The target is a stress responsive protein from Chloroflexota.

Target sequence: MIQHIVLFRLNESVDDLLVSDLMANFEALPAAIPEIEHLEVARDIVGRPVSCHFGLVSRFADREALQRYQAHPVHVAAFERTKAHLDHMLVLDYELEA

Starting antibody Fv, numbered sequentially along each chain: VH: EVQLQESGAELMKPGASVKISCKATGYFLANMFLEWIKQRPGHSLEWIGEIILQMGQIYYNEKVKGKVTFTADASSNTAYMQLSSLTSEDSAVYYCARLRSRSNYWGQGTTLTVSS VL: DIELTQSPATLSVTPGDSVSLSCRASQSVSKILHWYQQKSHESPRLLIKYGKKLESGIPSRFSGSGSGTDFTLSINSVETEDFGVYFCQQNYKSPYTFGGGTKLDIK

Predicted starting complex, target first:
Amino acid sequence: MIQHIVLFRLNESVDDLLVSDLMANFEALPAAIPEIEHLEVARDIVGRPVSCHFGLVSRFADREALQRYQAHPVHVAAFERTKAHLDHMLVLDYELEA
Amino acid sequence: EVQLQESGAELMKPGASVKISCKATGYFLANMFLEWIKQRPGHSLEWIGEIILQMGQIYYNEKVKGKVTFTADASSNTAYMQLSSLTSEDSAVYYCARLRSRSNYWGQGTTLTVSS
Amino acid sequence: DIELTQSPATLSVTPGDSVSLSCRASQSVSKILHWYQQKSHESPRLLIKYGKKLESGIPSRFSGSGSGTDFTLSINSVETEDFGVYFCQQNYKSPYTFGGGTKLDIK
Repeated sequence: MIQHIVLFRLNESVDDLLVSDLMANFEALPAAIPEIEHLEVARDIVGRPVSCHFGLVSRFADREALQRYQAHPVHVAAFERTKAHLDHMLVLDYELEA
Repeated sequence: EVQLQESGAELMKPGASVKISCKATGYFLANMFLEWIKQRPGHSLEWIGEIILQMGQIYYNEKVKGKVTFTADASSNTAYMQLSSLTSEDSAVYYCARLRSRSNYWGQGTTLTVSS
Repeated sequence: DIELTQSPATLSVTPGDSVSLSCRASQSVSKILHWYQQKSHESPRLLIKYGKKLESGIPSRFSGSGSGTDFTLSINSVETEDFGVYFCQQNYKSPYTFGGGTKLDIK
């Protein structure tokens, strides 16, 4: 089981409504992408200078499933919309024991 | 302090292949979304595609699929674009760039001339 | 693909004139439209981001407005250093595209 965590720090082009729209695009992915074992989309609530704006916590059966997810057209479209407003992105992938 | 340094001008014959380099200094290439852009003389800019090393992802403009190949070498902090089966329509200036609004950087451009 | 149509193609002005350059998108790009200046034999330079935000180090005589499909770059009191070609660019939807450019010439 692979845990896939992504943190998005957005640029000055965003407001709260736009952040909600970007999050909703990711929240829709489990219905379209069977490789997703789990997906949580969360907004930062503290708002420090070092904080991201929102993030993804997700799980995949193995590395091949993660790769198929990342290449899936629905994921590519959702990521593309966030990418237009992206300042910085951090990614953490690790194995879960289950 | 961040710089994108491209390889020098190229004069090529039709049918050949060429590899253009883009070396990043002052920033890790592995931490950027790098774009490749074409500009023919007297024409506008055309997006060729991007490489996102953080995710191991490459996106090509469909119009250039099969013409170009992106690679990167993390040890030398250098990205590459290879163009194959050159024609006179490939004669252009090629830029590598980071198009993010907060950190917008452009290489100086590589002039490619394809002539018989 | 999202087509960006710039007008006019060429604009001849005297230093001190004020000008407006148009960029029209074939479909909405929201605010994800940027303006670049390119001088002869140089790389493009970012001027305006997200339709209206002035890039750091760019003179305040440059301004942008619009959203959706219709965008305008304005230069108040053109200076001799402003002559060159101006491009709009969208990265709202792949493939990313540039407008055809507006050449700003000395009259």

Every structure and binding outcome here comes from computation, and none is measured.

Heavy F33R/Q57T with light S94R seems to hurt predicted binding badly, so the start remains the working design. Heavy F33 normally rests against target F79, K83, L86 and M89, while the other two positions only graze the target. The variant cannot be placed reliably. A positive charge probably suits this greasy, lysine-flanked patch poorly, but the swaps aren't tested separately here.

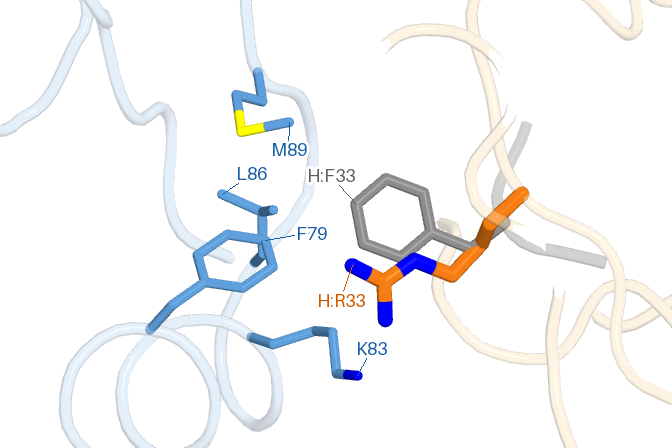
Heavy F33R, laid onto the earlier pose near target F79, K83, L86 and M89, with the old side chain gray, the new one orange and the target blue. These views use one predicted model apiece and draw its polar contacts as dashes; the text counts only contacts that most of the models share.

Adding heavy Q57M/S101G and light K52S should make binding tighter, and all three carry forward. Heavy M57 lies against target Q70, which the glutamine only brushes. Heavy 101 shifts its faint contact from target N11 to L86 and D87, and light 52 has no stable contact either way. The light S94 backbone also gains a hydrogen bond to target E80. Better packing and a more flexible loop are both plausible contributors.

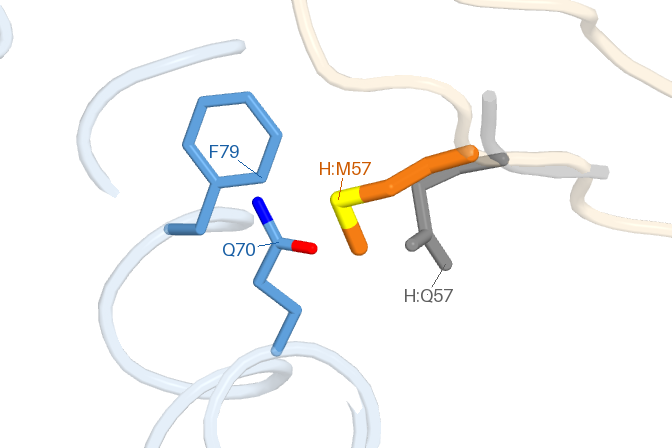
Heavy Q57M beside target Q70 and F79.

Once light I32A is made, binding is expected to fall far below the working design's. The isoleucine sits against target A84, and with alanine the model finds no dependable binding mode. A methyl group is probably too short to reach that helix.

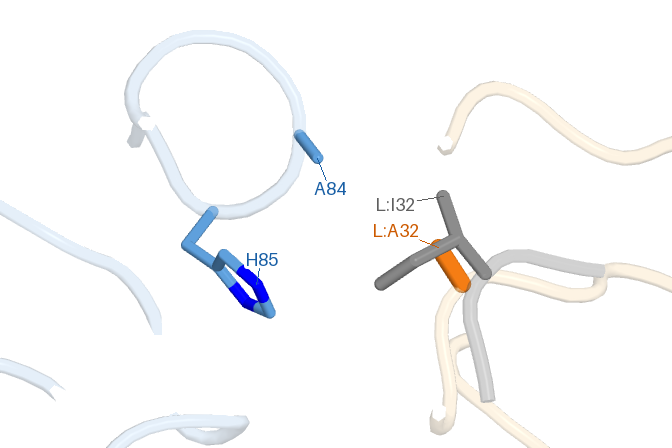
Light I32A with target A84 and H85.

With heavy F33Y/M57A and light S94K introduced, predicted affinity drops sharply. Together these add a hydroxyl by the target's F79/M89 patch, trim the side chain touching target Q70, and put a charge where the light chain meets target E80. There is no trustworthy pose to show which matters most.

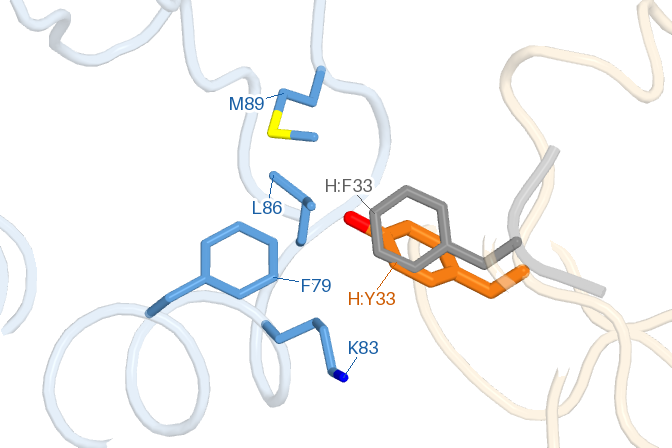
Heavy F33Y among target F79, K83, L86 and M89.

Heavy Y59R leaves predicted affinity severely compromised. The tyrosine only skims target V76, F79 and K83, yet the variant has no convincing placement. An added positive charge near target K83 may contribute, but such faint contacts don't explain the size of the loss.

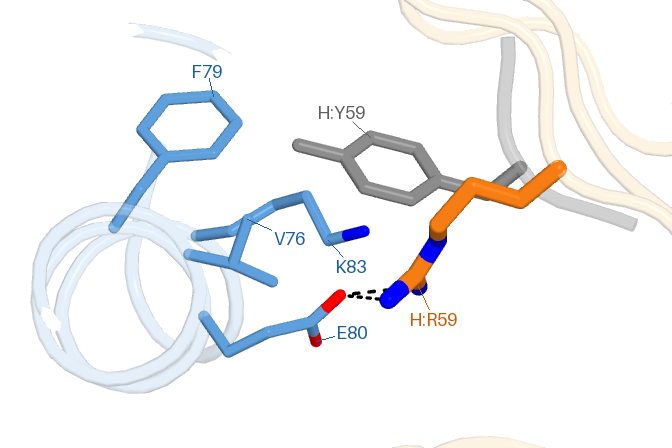
Heavy Y59R near target V76, F79, E80 and K83.

Consider heavy R102Q with light Y92W/S94Y: modelled affinity is much lower. In the working design, heavy R102 forms a salt bridge with target D87, despite target R9 nearby, and light Y92 hydrogen-bonds to target R81. Glutamine cannot keep the charge pair, and both light swaps add bulk by the target's E80/R81 stretch. Any of these could be why no reliable complex emerges.

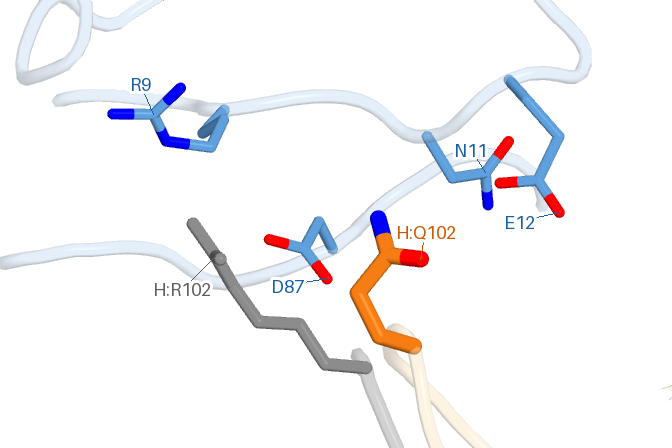
Heavy R102Q with target R9, N11, E12 and D87.

Light Y50K/S94N seems to hurt binding in the prediction. Light K50 keeps the hydrogen bond to target N11 and pairs with target D87, but heavy R102 loses its own salt bridge there. Light 94 switches its hydrogen bond from target E80 to K83. Meanwhile, heavy M57 moves from target Q70 to V76, and light Y92 replaces light I32 on target A84. The new salt bridge apparently just relocates an existing one within a less favorable fit.

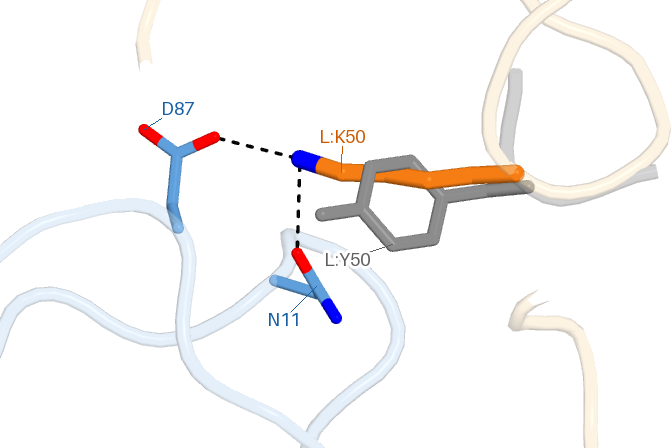
Light Y50K by target N11 and D87, with the old binder laid onto the new pose.

Adding heavy F33I should tighten binding, so it joins the working design. The ring touches target F79, K83, L86 and M89, whereas isoleucine keeps only K83, and light Y50 picks up target H85. The local contacts alone don't explain the gain. A smaller, still hydrophobic side chain may let the rest of the interface settle better.

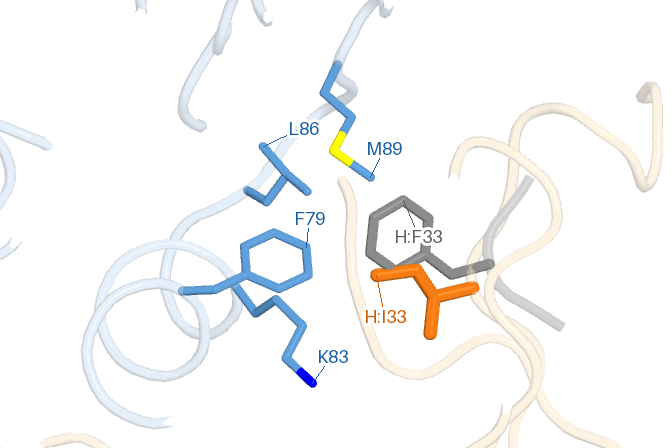
Heavy F33I facing target F79, K83, L86 and M89.

Once light I32T is in, binding is expected to decrease. Isoleucine now covers target A84 and H85, while threonine reaches only A84. A new hydrogen bond from light K53 to the target's E12 backbone doesn't compensate. Taken with the alanine result, this suggests the position needs nonpolar bulk.

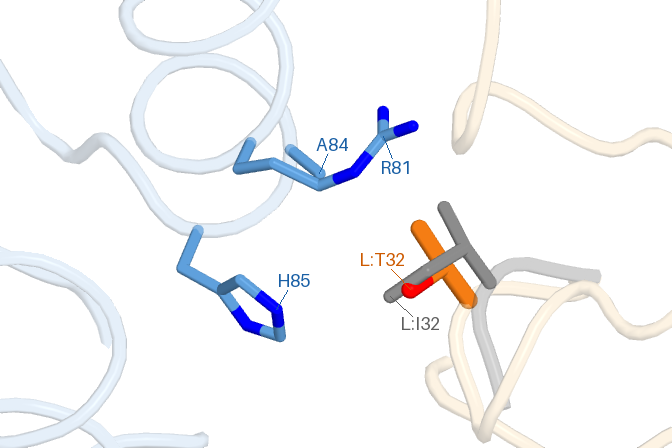
Light I32T alongside target R81, A84 and H85.

With heavy M57S/R100A introduced, computed affinity holds about steady, and the working design stays as it is. Serine gives up target Q70, alanine loses the arginine's packing on target K83 and hydrogen bond to its backbone, and light Y50 loses packing on target A84. However, heavy R100 also holds a positive charge near that lysine, so relieved repulsion might offset the losses.

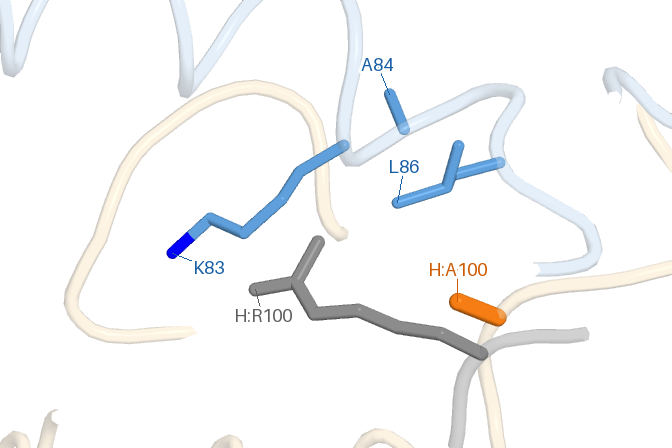
Heavy R100A next to target K83, A84 and L86.

Predicted affinity for heavy G101Y is compromised. In the working design, the glycine makes a backbone-to-backbone hydrogen bond with target L86. Tyrosine makes no lasting contact, heavy R100 loses its bond to the target's K83 backbone, and light Y50 loses packing on target A84. Glycine probably permits a close approach that a large side chain prevents.

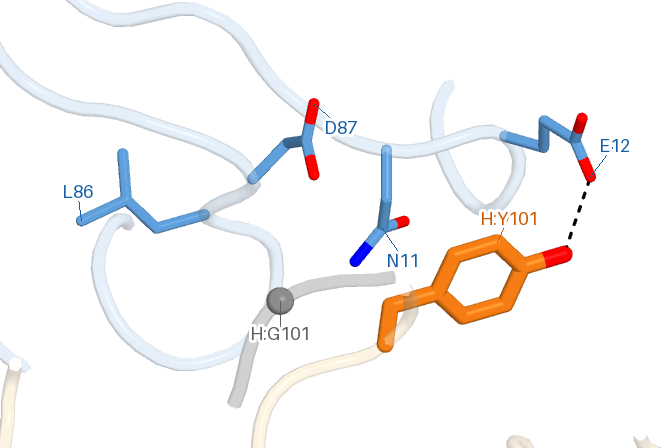
Heavy G101Y with target N11, E12, L86 and D87.

Consider heavy I33V with light Y50R/S94G: expected affinity is greatly lowered. Light Y50 has a lot to lose, since it lies against target N11, A84 and H85 and hydrogen-bonds to N11 and the A84 backbone. Still, the variant gives no credible pose, so the shorter heavy 33 or looser light 94 could also be responsible.

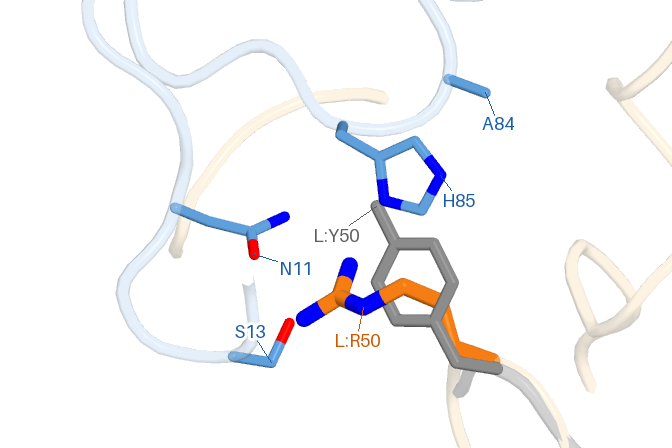
Light Y50R, laid onto the earlier pose near target N11, S13, A84 and H85.

Heavy Y59R with light I32V/Y50D appears to weaken modelled binding. Heavy R59 does get placed this time, trading packing on target V76 for a salt bridge with target E80, close to the like-charged K83. Light V32 keeps target A84 but loses H85, and light D50 merely grazes target N11 and S13. Heavy Q54 gains a bond to the target's M89 backbone and heavy M57 reaches target F79, but the losses seem to outweigh these gains.

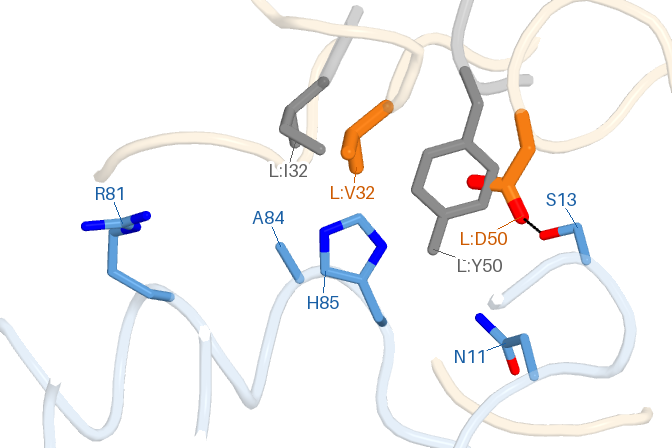
Light Y50D and I32V with target N11, S13, R81, A84 and H85.

Adding heavy R100Y/G101P and light Y92F should make binding weaker. Heavy 100 leaves target K83 for L86 and D87. Proline, which is rigid and has no backbone NH, loses the hydrogen bond with target L86. Light F92 lets go of target R81 and only brushes E80. Light K53 gains a bond to the target's E12 backbone, but the lost backbone bonds probably matter more.

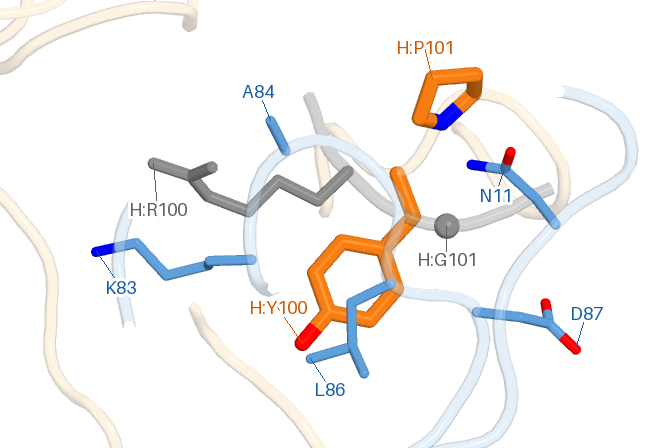
Heavy R100Y/G101P near target N11, K83, A84, L86 and D87.

Once light S94R is made alone, binding is expected to decrease steeply. Serine bonds to target E80 through its backbone, and although arginine looks like a natural partner for glutamate, the variant has no dependable pose. There may be too little room for it. This swap could also account for much of the first variant's loss, so heavy F33R needn't be the cause there.

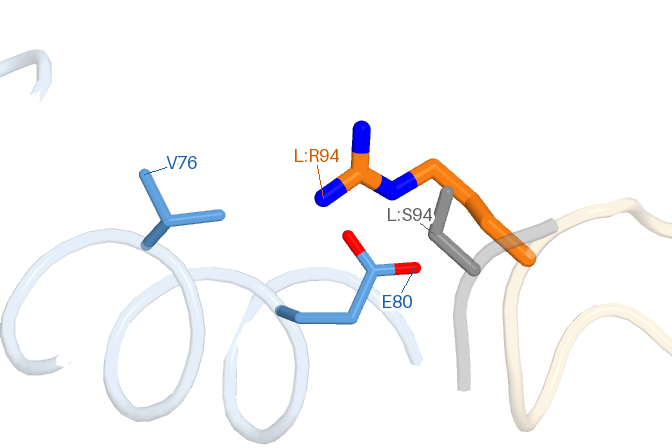
Light S94R beside target V76 and E80.

With heavy L29I/M55L introduced, predicted affinity rises, and both swaps are kept. Heavy L55 retains the methionine's contacts with target F79 and M89 and adds V91, while heavy Q54 gains a hydrogen bond to the target's M89 backbone. Heavy 29 has no stable target contact before or after. Leucine fitting the hydrophobic patch is the likelier explanation, though heavy I29 could help shape the neighboring loop.

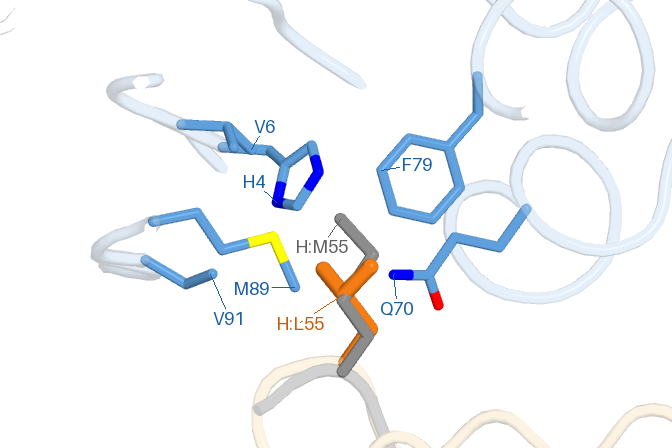
Heavy M55L with target residues including F79, M89 and V91.

That variant is the best overall, carrying heavy L29I/F33I/M55L/Q57M/S101G and light K52S. It is predicted to bind far better than the start, with moderate confidence in the modelled interface.

Final sequence: VH: EVQLQESGAELMKPGASVKISCKATGYFIANMILEWIKQRPGHSLEWIGEIILQLGMIYYNEKVKGKVTFTADASSNTAYMQLSSLTSEDSAVYYCARLRGRSNYWGQGTTLTVSS VL: DIELTQSPATLSVTPGDSVSLSCRASQSVSKILHWYQQKSHESPRLLIKYGSKLESGIPSRFSGSGSGTDFTLSINSVETEDFGVYFCQQNYKSPYTFGGGTKLDIK

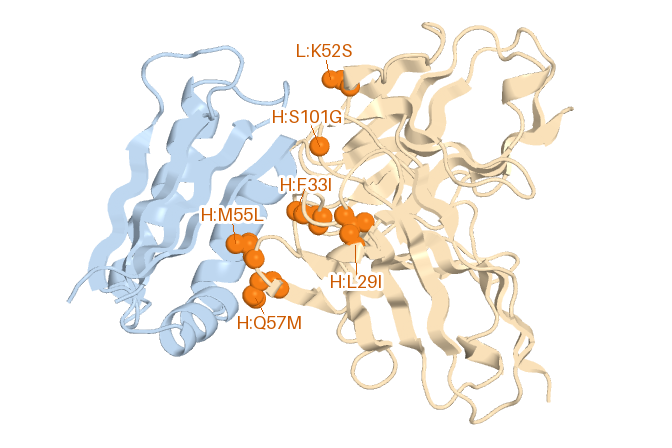
The whole final complex, with the target pale blue, the binder pale orange and side chains that differ from the start as orange spheres.

For this target, the predictions favor medium-sized hydrophobic side chains on the heavy chain: I52 on target F79, L55 across target F79, M89 and V91, and I33 against target K83. Heavy M57 meets target Q70 but may be dispensable. On the light chain, they favor a full-sized isoleucine at 32 against target A84, and a tyrosine at 50 that both packs and hydrogen-bonds around target N11, A84 and H85.

The favored polar contacts rely heavily on backbone. Glycine suits heavy 101, where it pairs with target L86, and serine suits light 94 by target E80. Heavy R102 and light Y92 use their backbones to bond to target D87 and R81, and heavy Q54 reaches the target's M89 backbone. Heavy E50 with target K83, light K49 with target E12, and light Y96 with target E80 and K83 complete the network, though no swap tests these three.

The predictions argue against shrinking light 32, adding bulk at heavy 101, and placing arginine at heavy 59 or light 94. Every variant with a charge at light 50 also fares worse, though always alongside other swaps. Be wary of trading existing packing and hydrogen bonds for a salt bridge, because both variants that form a new one at a swapped position are predicted to bind more weakly.